# Mutating a minibinder against a CdiI immunity protein

The target is a bacterial protein containing a CdiI immunity domain, and the sequence here may be only part of the full protein. Its binding site is largely helical, with aromatic side chains (Tyr20, Tyr34, Tyr37, Tyr77) set among acidic ones (Glu16, Glu35, Glu41, Glu45) and the aliphatic Ile38. A loop carrying Trp23 lies alongside.

Target sequence: MAEKSEKSDYQDLLEELDAYLSWPEGSPAVYNYYESYIALETRDELSKYRLTDELIELDKQIIRGLKKYTAEVNRKYVDDDPLEKWWWHLDKIQNGTYPPELLPDYLQVEYFKLHPHLKRP

Starting binder, 65 residues: SQRKIFVQMLRRFRVVVGLFEFSPVRGEVERRLDRIFNRYKARYDSEEELERDIEEFFRFLEENA

Folding the sequences together gives this model.
């Protein structure tokens, strides 16, 4: 009964996240702010599903192309989410203070590219 | 779901946001949108309540476009 809906919901969430990651900066700045929060909330919902190659690639895109407003949303609206939910801590990833050992292995590579001085765990 | 309804509102607004970028009512547009966003984060009591806020918001936009 719910299995068909779960698969459809997963694909919808992937498409939503991909769309938000593809949106250009340049809309009125206040608007990008709300979309950035929704993108990270979409990623939070995706954490309820198994990790797939498609999601891995989207996660890499989040790290490779950090948007200013995504990082600002994390600093402004998210206070005490568990560090294991790295997508709520993009400000720490951006400034290099996020513990690398809490990132999945596939994201650690991207993180060390941003901060070559960090020590691998 | 409330999330899908809110996302649809943002997509509707994006189509017309340029009309209000330099509008004298831009501040009020931003305040109204921010209020809906904060209520969404705290979760509305129902989808109907969220939908009413959204319709009121777009009615305001239509009246001030």
């Amino acid at each position: 009964m719910a299995e068909k809906s779960e698969k459809s919901d997963y694909q919808d969430l992937l498409e939503e996240l991909d769309a938000y990651l593809s949106w250009p900066e340049g809309s009125p700045a206040v608007y990008n702010y709300y979309e950035s929060y929704i993108a990270l909330e979409t990623r939070d919902e995706l954490s309820k599903y198994r990790l797939t190659d498609e999601l891995i690639e989207l996660d890499k895109q989040i790290i490779r192309g950090l948007k200013k407003y995504t990082a600002e949303v994390n600093r402004k609206y998210v206070d005490d989410d568990p560090l294991e939910k790295w997508w709520w801590h993009l400000d720490k990833i951006q400034n290099g203070t996020y513990p690398p050992e809490l990132l999945p292995d596939y994201l650690q590579v991207e993180y060390f590219k941003l901060h070559p001085h960090l020590k691998r765990p | 779901s409330q999330r899908k309804i809110f996302v649809q509102m943002l997509r509707r607004f994006r189509v017309v946001v340029g009309l209000f970028e330099f509008s004298p009512v831009r501040g009020e547009v931003e305040r109204r949108l921010d209020r809906i966003f904060n209520r969404y984060k705290a979760r509305y009591d129902s989808e109907e309540e969220l939908e009413r806020d959204i319709e009121e918001f777009f009615r305001f936009l239509e009246e001030n476009a």

The binder meets this site with its first two helices and the loop after them. Every structure and outcome here is a computer prediction, and none has been measured. Each round mutates the working design, the best so far, and is judged against it.

## Round 1: L10Y and R26P

The short version for L10Y with R26P: binding is predicted to be worse. Binder Leu10, in helix 1, packs against the target's Tyr34 and Glu35, while Arg26, in helix 2, only grazes Pro28. The variant cannot be placed reliably. Tyrosine may be too bulky, or proline may disturb the helix.

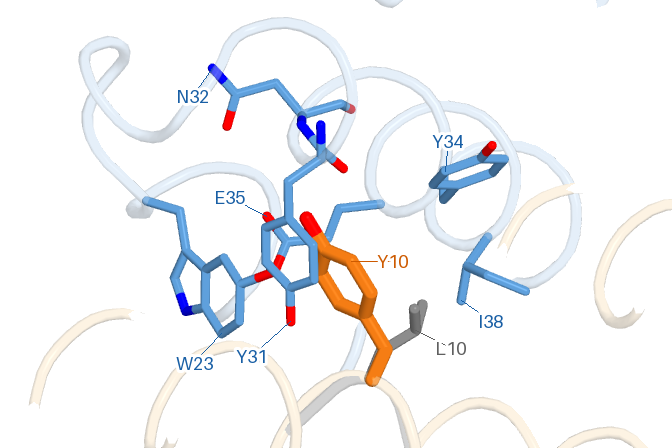
L10Y on the earlier pose near target Tyr34 and Glu35, with the old side chain gray, the new one orange and target residues blue. The close-ups each come from a single predicted structure, whose polar contacts are dashed; a bond that most other predictions lack is treated as absent in the text.

## Round 2: R3Q and R43M

After R3Q and R43M, the binder is predicted to show a large loss in affinity. Arg3 in helix 1 forms a salt bridge with target Glu16, and Arg43 in the loop forms one with Glu41. No dependable pose emerges, plausibly because neutral side chains cannot pair with these carboxylates in the same way.

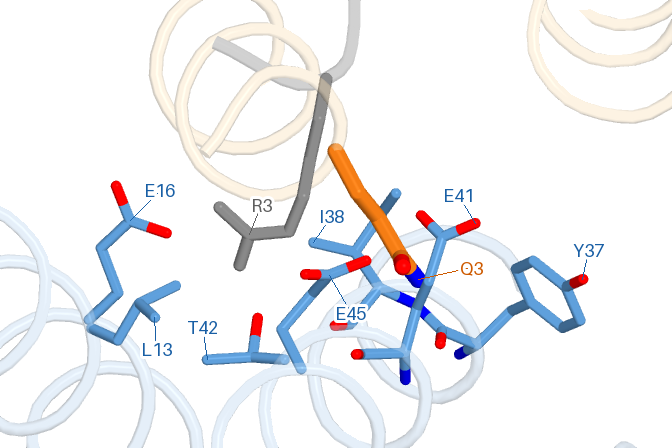
R3Q laid onto the earlier pose, with target Glu16, Thr42 and Glu45.

## Round 3: F6S and R43K

The binder with F6S and R43K should bind far less avidly than the working design, and its position becomes uncertain. Serine is too small to cover target Ile38 as Phe6 does. Lysine keeps the charge facing Glu41, so I suspect the lost packing, although the pair does not isolate it.

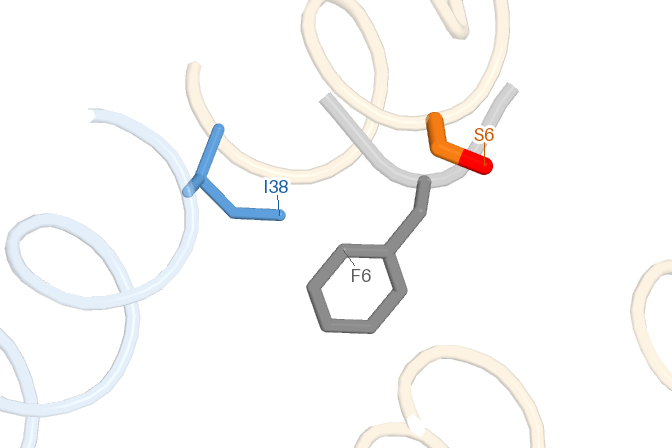
F6S laid onto the earlier pose, beside target Ile38.

## Round 4: R3S and F37W

The R3S and F37W variant is thought to be less able to bind, and it has no well-defined pose. Serine gives up the salt bridge to target Glu16. Binder Phe37, in helix 2, nestles against the target's Tyr34, Tyr37 and Tyr77, where a larger indole ring may not fit. Either could be responsible.

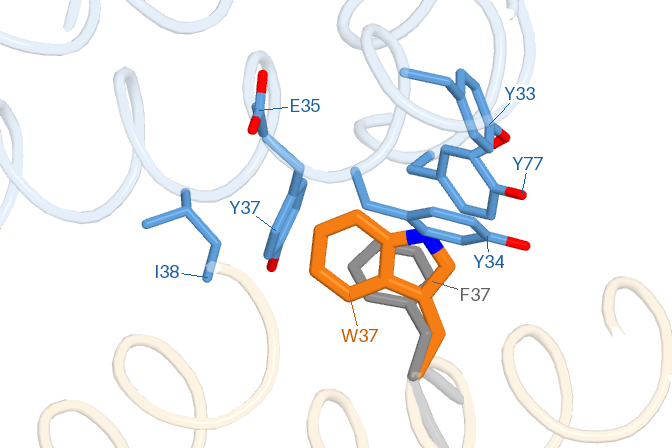
F37W laid onto the earlier pose, among target Tyr34, Tyr37 and Tyr77.

## Round 5: R14E

In the modelled complex, R14E is roughly affinity-neutral. Arg14 in helix 1 packs on target Trp23 and pairs with Glu35, whereas Glu14 rests against Tyr31. Since even a charge reversal is tolerated, that salt bridge appears to contribute little here. The starting binder remains the working design.

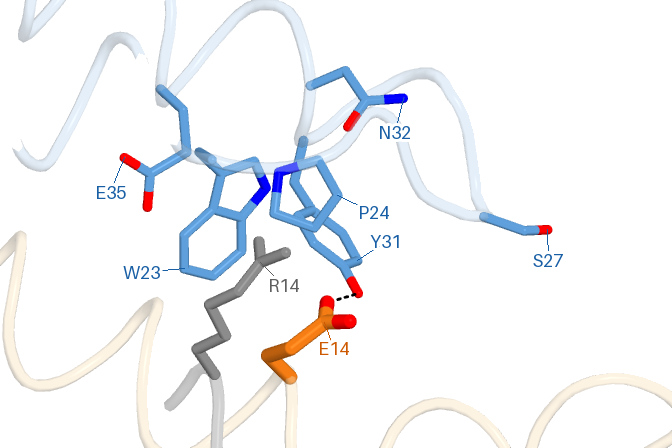
R14E with target Trp23, Tyr31 and Glu35.

## Round 6: F37M

The short version for F37M: binding is predicted to weaken. The binder's contacts with target Tyr34, Tyr37 and Tyr77 give way to an uncertain pose. Methionine is hydrophobic but flexible, so this single mutation suggests that the tyrosines favor a flat, rigid ring.

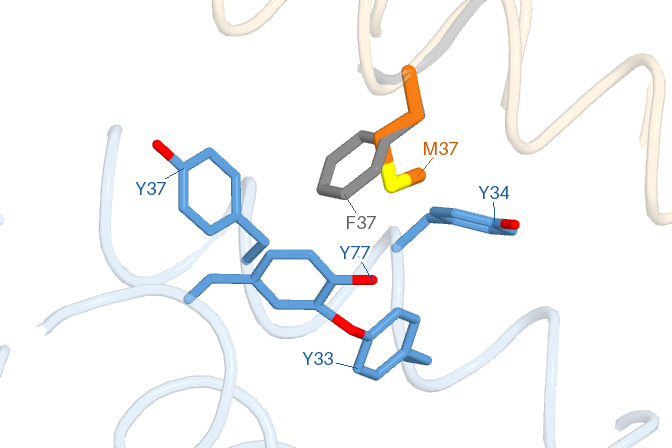
F37M laid onto the earlier pose, with target Tyr34, Tyr37 and Tyr77.

## Round 7: V17G and K41R

After V17G and K41R, the binder is expected to gain affinity. Val17 in helix 1 packs on target Pro28, while Gly17 only brushes Ser27 and Pro28. In helix 2, Arg41 keeps the lysine's contact with Tyr37 and also reaches Tyr77, and binder Glu21 gains a hydrogen bond to target Ser27.

A flat guanidinium group suits aromatic rings, and glycine may let the target's loop come closer. The credit cannot be divided, and both mutations enter the working design.

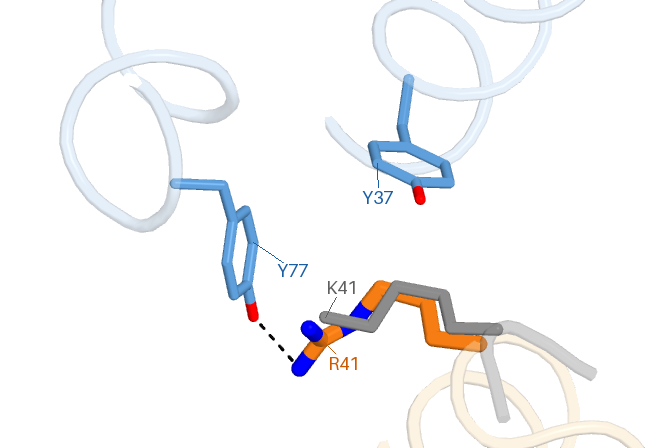
K41R beside target Tyr37 and Tyr77.

## Round 8: L10V and Y40D

The binder with L10V and Y40D should bind less avidly, and it adopts a different pose. Leu10 packs on target Tyr31, Tyr34 and Glu35, with a backbone hydrogen bond to Tyr31; Val10 touches Tyr34 and Ile38 instead. Tyr40 in helix 2 lies against Ile38 and Glu41 and hydrogen-bonds to the latter, but Asp40 merely skims Lys76. Shorter side chains, and an acid placed near Glu41, may both count against it.

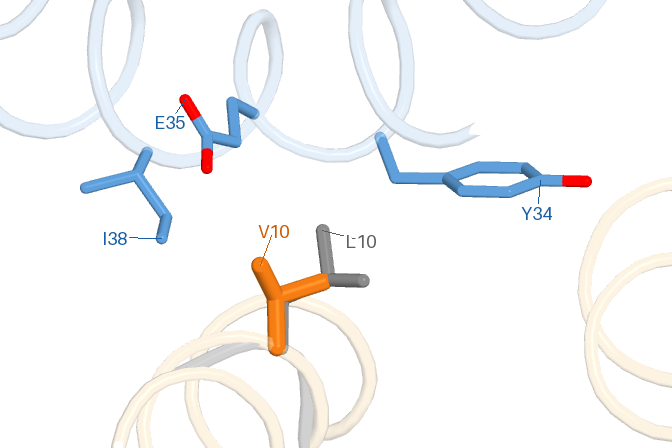
L10V with target Tyr34, Glu35 and Ile38, the old binder laid onto the new pose.

## Round 9: L10R and F37L

The L10R and F37L variant is thought to be much less able to bind, and no trustworthy pose is found. Arginine puts a charge where Leu10 packs against target Tyr31, Tyr34 and Glu35. Leucine at 37 removes the ring facing Tyr34 and Tyr37. Both probably spoil the packing around Tyr34.

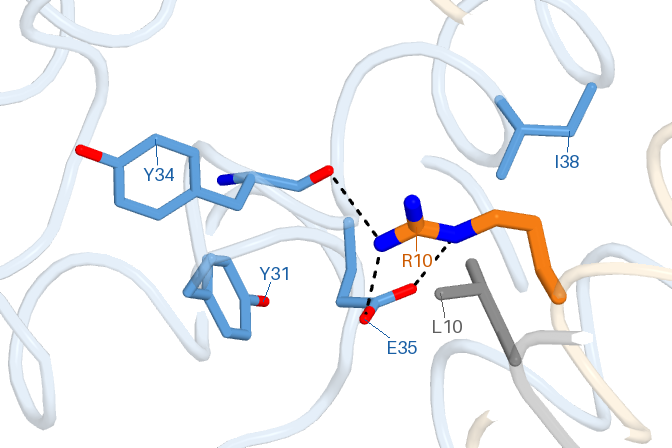
L10R with target Tyr31, Tyr34, Glu35 and Ile38.

## Round 10: R14I and E21N

For the complex, R14I with E21N is predicted to reduce affinity, leaving the pose unresolved. Here Arg14 packs on target Trp23 and Tyr31, pairs with Glu35 and hydrogen-bonds to the Pro24 backbone, while Glu21 bonds to Ser27. Isoleucine cannot make those polar contacts, and asparagine may fall short of Ser27. Given the earlier tolerance of Glu14, I would not blame the lost salt bridge alone.

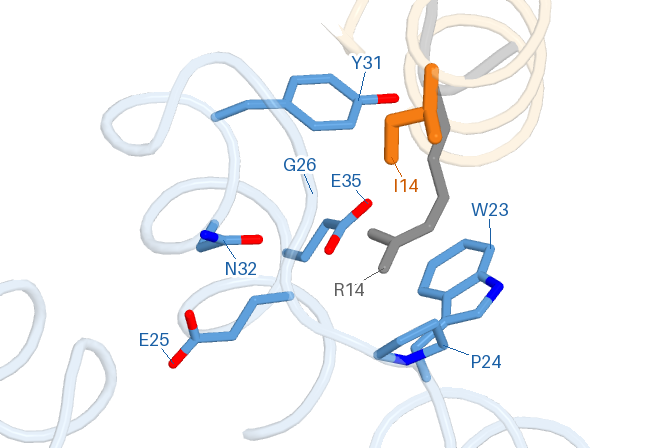
R14I laid onto the earlier pose, with target Trp23, Pro24, Tyr31 and Glu35.

## Round 11: L10K and E21Y

The short version for L10K with E21Y: binding is expected to be much worse, with no settled pose. Lysine brings a charge into Leu10's place against target Tyr31 and Tyr34, and a bulky tyrosine replaces the glutamate bonded to Ser27. As with arginine, the nearby Glu35 seems not to rescue a positive residue at 10, though the second mutation clouds that reading.

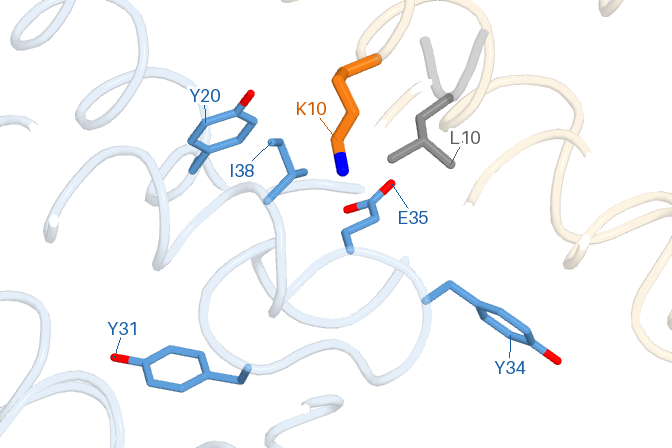
L10K with target Tyr31, Tyr34 and Glu35.

## Round 12: V7A and D34E

After V7A and D34E, the binder is predicted to show a gain in affinity. Ala7 in helix 1 still packs on target Tyr20, as valine does. In helix 2, Glu34 keeps the aspartate's hydrogen bond to target Tyr34 and adds one to Tyr77. The extra reach may help, as may a closer fit at 7, and both new residues favor helices more than the old ones. The working design takes both.

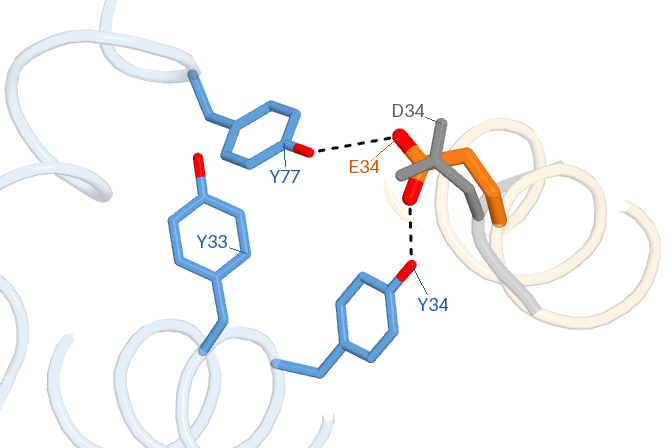
D34E with target Tyr33, Tyr34 and Tyr77.

## Round 13: R11L

The binder with R11L is expected to bind more avidly than the working design. Both Arg11 and Leu11, in helix 1, pack on target Trp23, so the partner is unchanged. Leucine presumably gives the indole a better nonpolar surface without bringing a charge against it. This mutation earns its own credit and is carried forward.

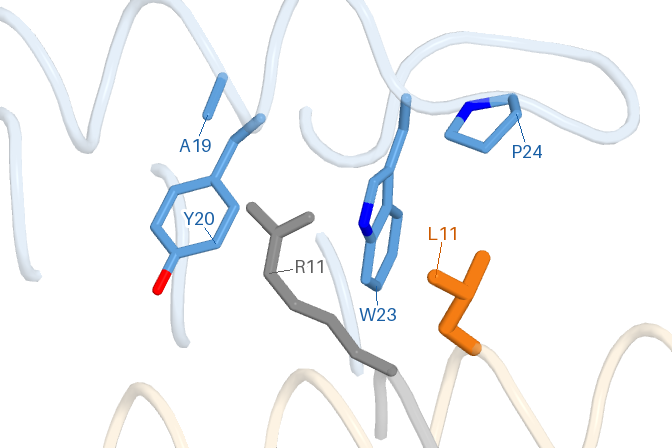
R11L with target Ala19, Tyr20, Trp23 and Pro24.

## Round 14: A7R and F37G

The A7R and F37G variant is thought to be far less able to bind, and the model cannot place it with confidence. Ala7 now tucks against target Tyr20 and Trp23, probably leaving little room for arginine. Glycine at 37 strips away the ring that meets Tyr34, Tyr37 and Tyr77, and may also loosen helix 2.

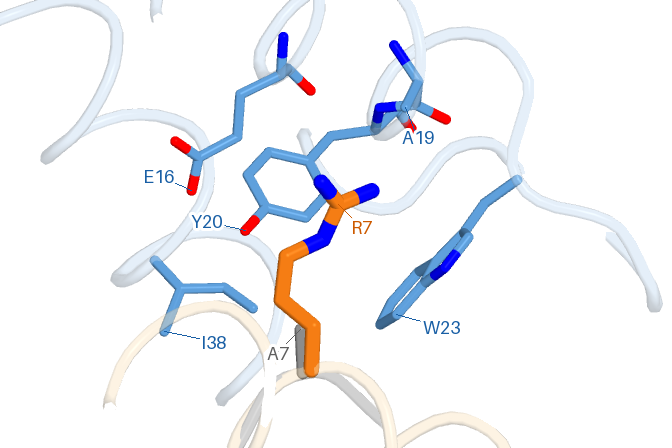
A7R laid onto the earlier pose, with target Glu16, Tyr20 and Trp23.

## Round 15: A7V and E34D

In the complex, A7V with E34D is computed to reduce affinity sharply. Val7 keeps target Tyr20 but loses alanine's contact with Trp23. Asp34 hydrogen-bonds to target Tyr34, whereas Glu34 in the current working design only brushes Tyr34, Lys76 and Tyr77. Binder Arg14 gains packing on Trp23, and Lys4 loses it on Glu16.

This reversal supports the pair from round 12. Since a hydrogen bond is regained while predicted binding falls, the fit of helix 1 may matter more than that bond.

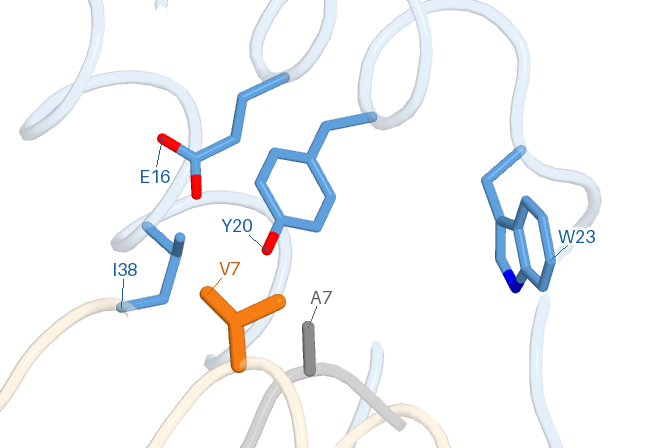
A7V with target Glu16, Tyr20, Trp23 and Ile38.

## Round 16: L19R

The short version for L19R: binding is predicted to be far weaker. Neither leucine nor arginine at this helix 1 position holds a steady contact with the target, although binder Arg14 gains packing on Trp23. The contacts do not explain the loss; an effect on the binder's own fold is one possibility.

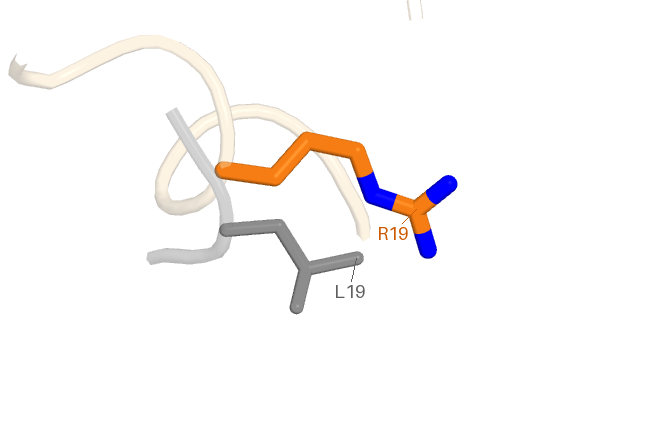
L19R, with no target residue close enough to be drawn.

## Round 17: R14L and R43N

After R14L and R43N, the binder is predicted to lose a great deal of affinity. Arg14's hydrogen bond to the backbone of target Glu25 gives way to Leu14 packing on Tyr31. Asn43 loses the salt bridge to Glu41 and finds no lasting partner. Binder Arg41 gains a bond to the Tyr77 backbone, evidently not enough to compensate. Position 14 tolerates glutamate in the starting design, so I lean toward 43 as the cause, without proof.

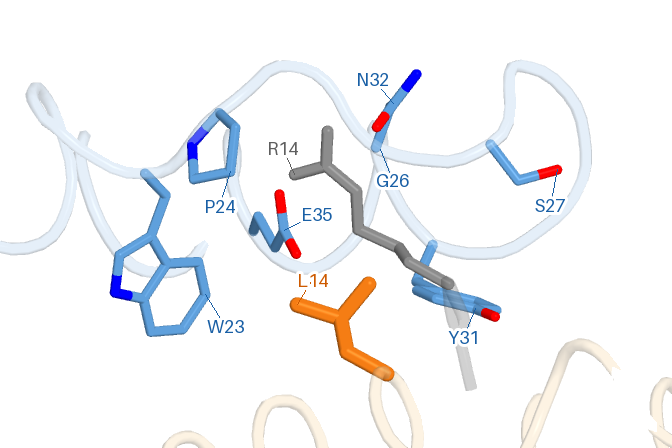
R14L with target Trp23, Pro24, Tyr31 and Glu35.

## Round 18: F37H

The binder with F37H should bind much less avidly than the working design. His37 packs on the same target residues as phenylalanine: Tyr34, Tyr37 and Tyr77. Its smaller, more polar ring probably buries less surface and costs more to desolvate. Keeping the same neighbors does not guarantee an equally good fit.

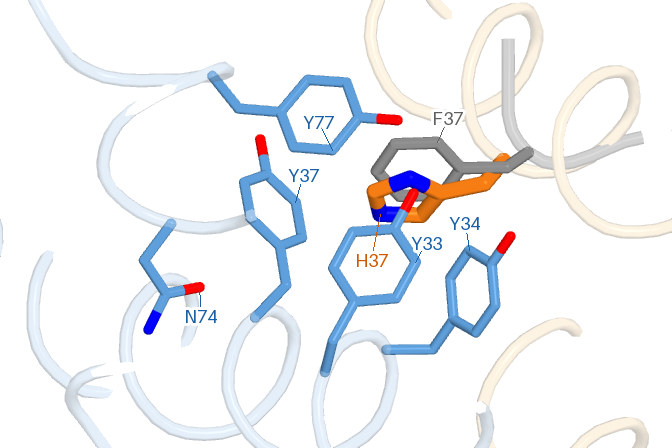
F37H among target Tyr34, Tyr37 and Tyr77.

## The final design and what the target wants

The best design is the one from round 13, carrying V7A, R11L, V17G, D34E and K41R. It is predicted to bind far better than the starting binder, with a confidently modelled interface.

Final binder: SQRKIFAQMLLRFRVVGGLFEFSPVRGEVERRLERIFNRYRARYDSEEELERDIEEFFRFLEENA

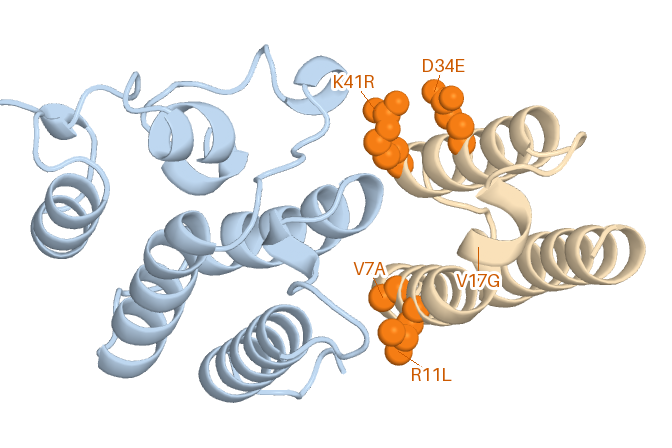
The whole final complex, with the target pale blue, the binder pale orange and side chains that differ from the start as orange spheres.

The predictions favor a nonpolar face on helix 1: Phe6 against target Ile38, a small Ala7 against Tyr20 and Trp23, Leu10 against Trp23, Tyr34 and Glu35, and Leu11 on Trp23. On helix 2 they favor Phe37 among the target's tyrosines, flanked by Leu33 on Tyr34 and Arg41 on Tyr37 and Tyr77, with Tyr40 covering Ile38 and bonding to Glu41. The clearest evidence is for Leu11 and Phe37, each tested alone. Gly17 and Glu34 arrive only in favorable pairs and make no firm contact in the final model.

Positive charge appears best placed facing the target's acids, with binder Arg3 reaching Glu16 and Glu45 and Arg43 reaching Glu41. Arg14 bonds to the target's loop backbone, but its charge seems less important. The predictions discourage replacing Phe37, putting a charged or differently sized residue at 10, enlarging Ala7 and neutralizing Arg3 or Arg43, though much of this rests on paired mutations. They also warn against arginine in place of Leu19, even though that position has no steady contact with the target.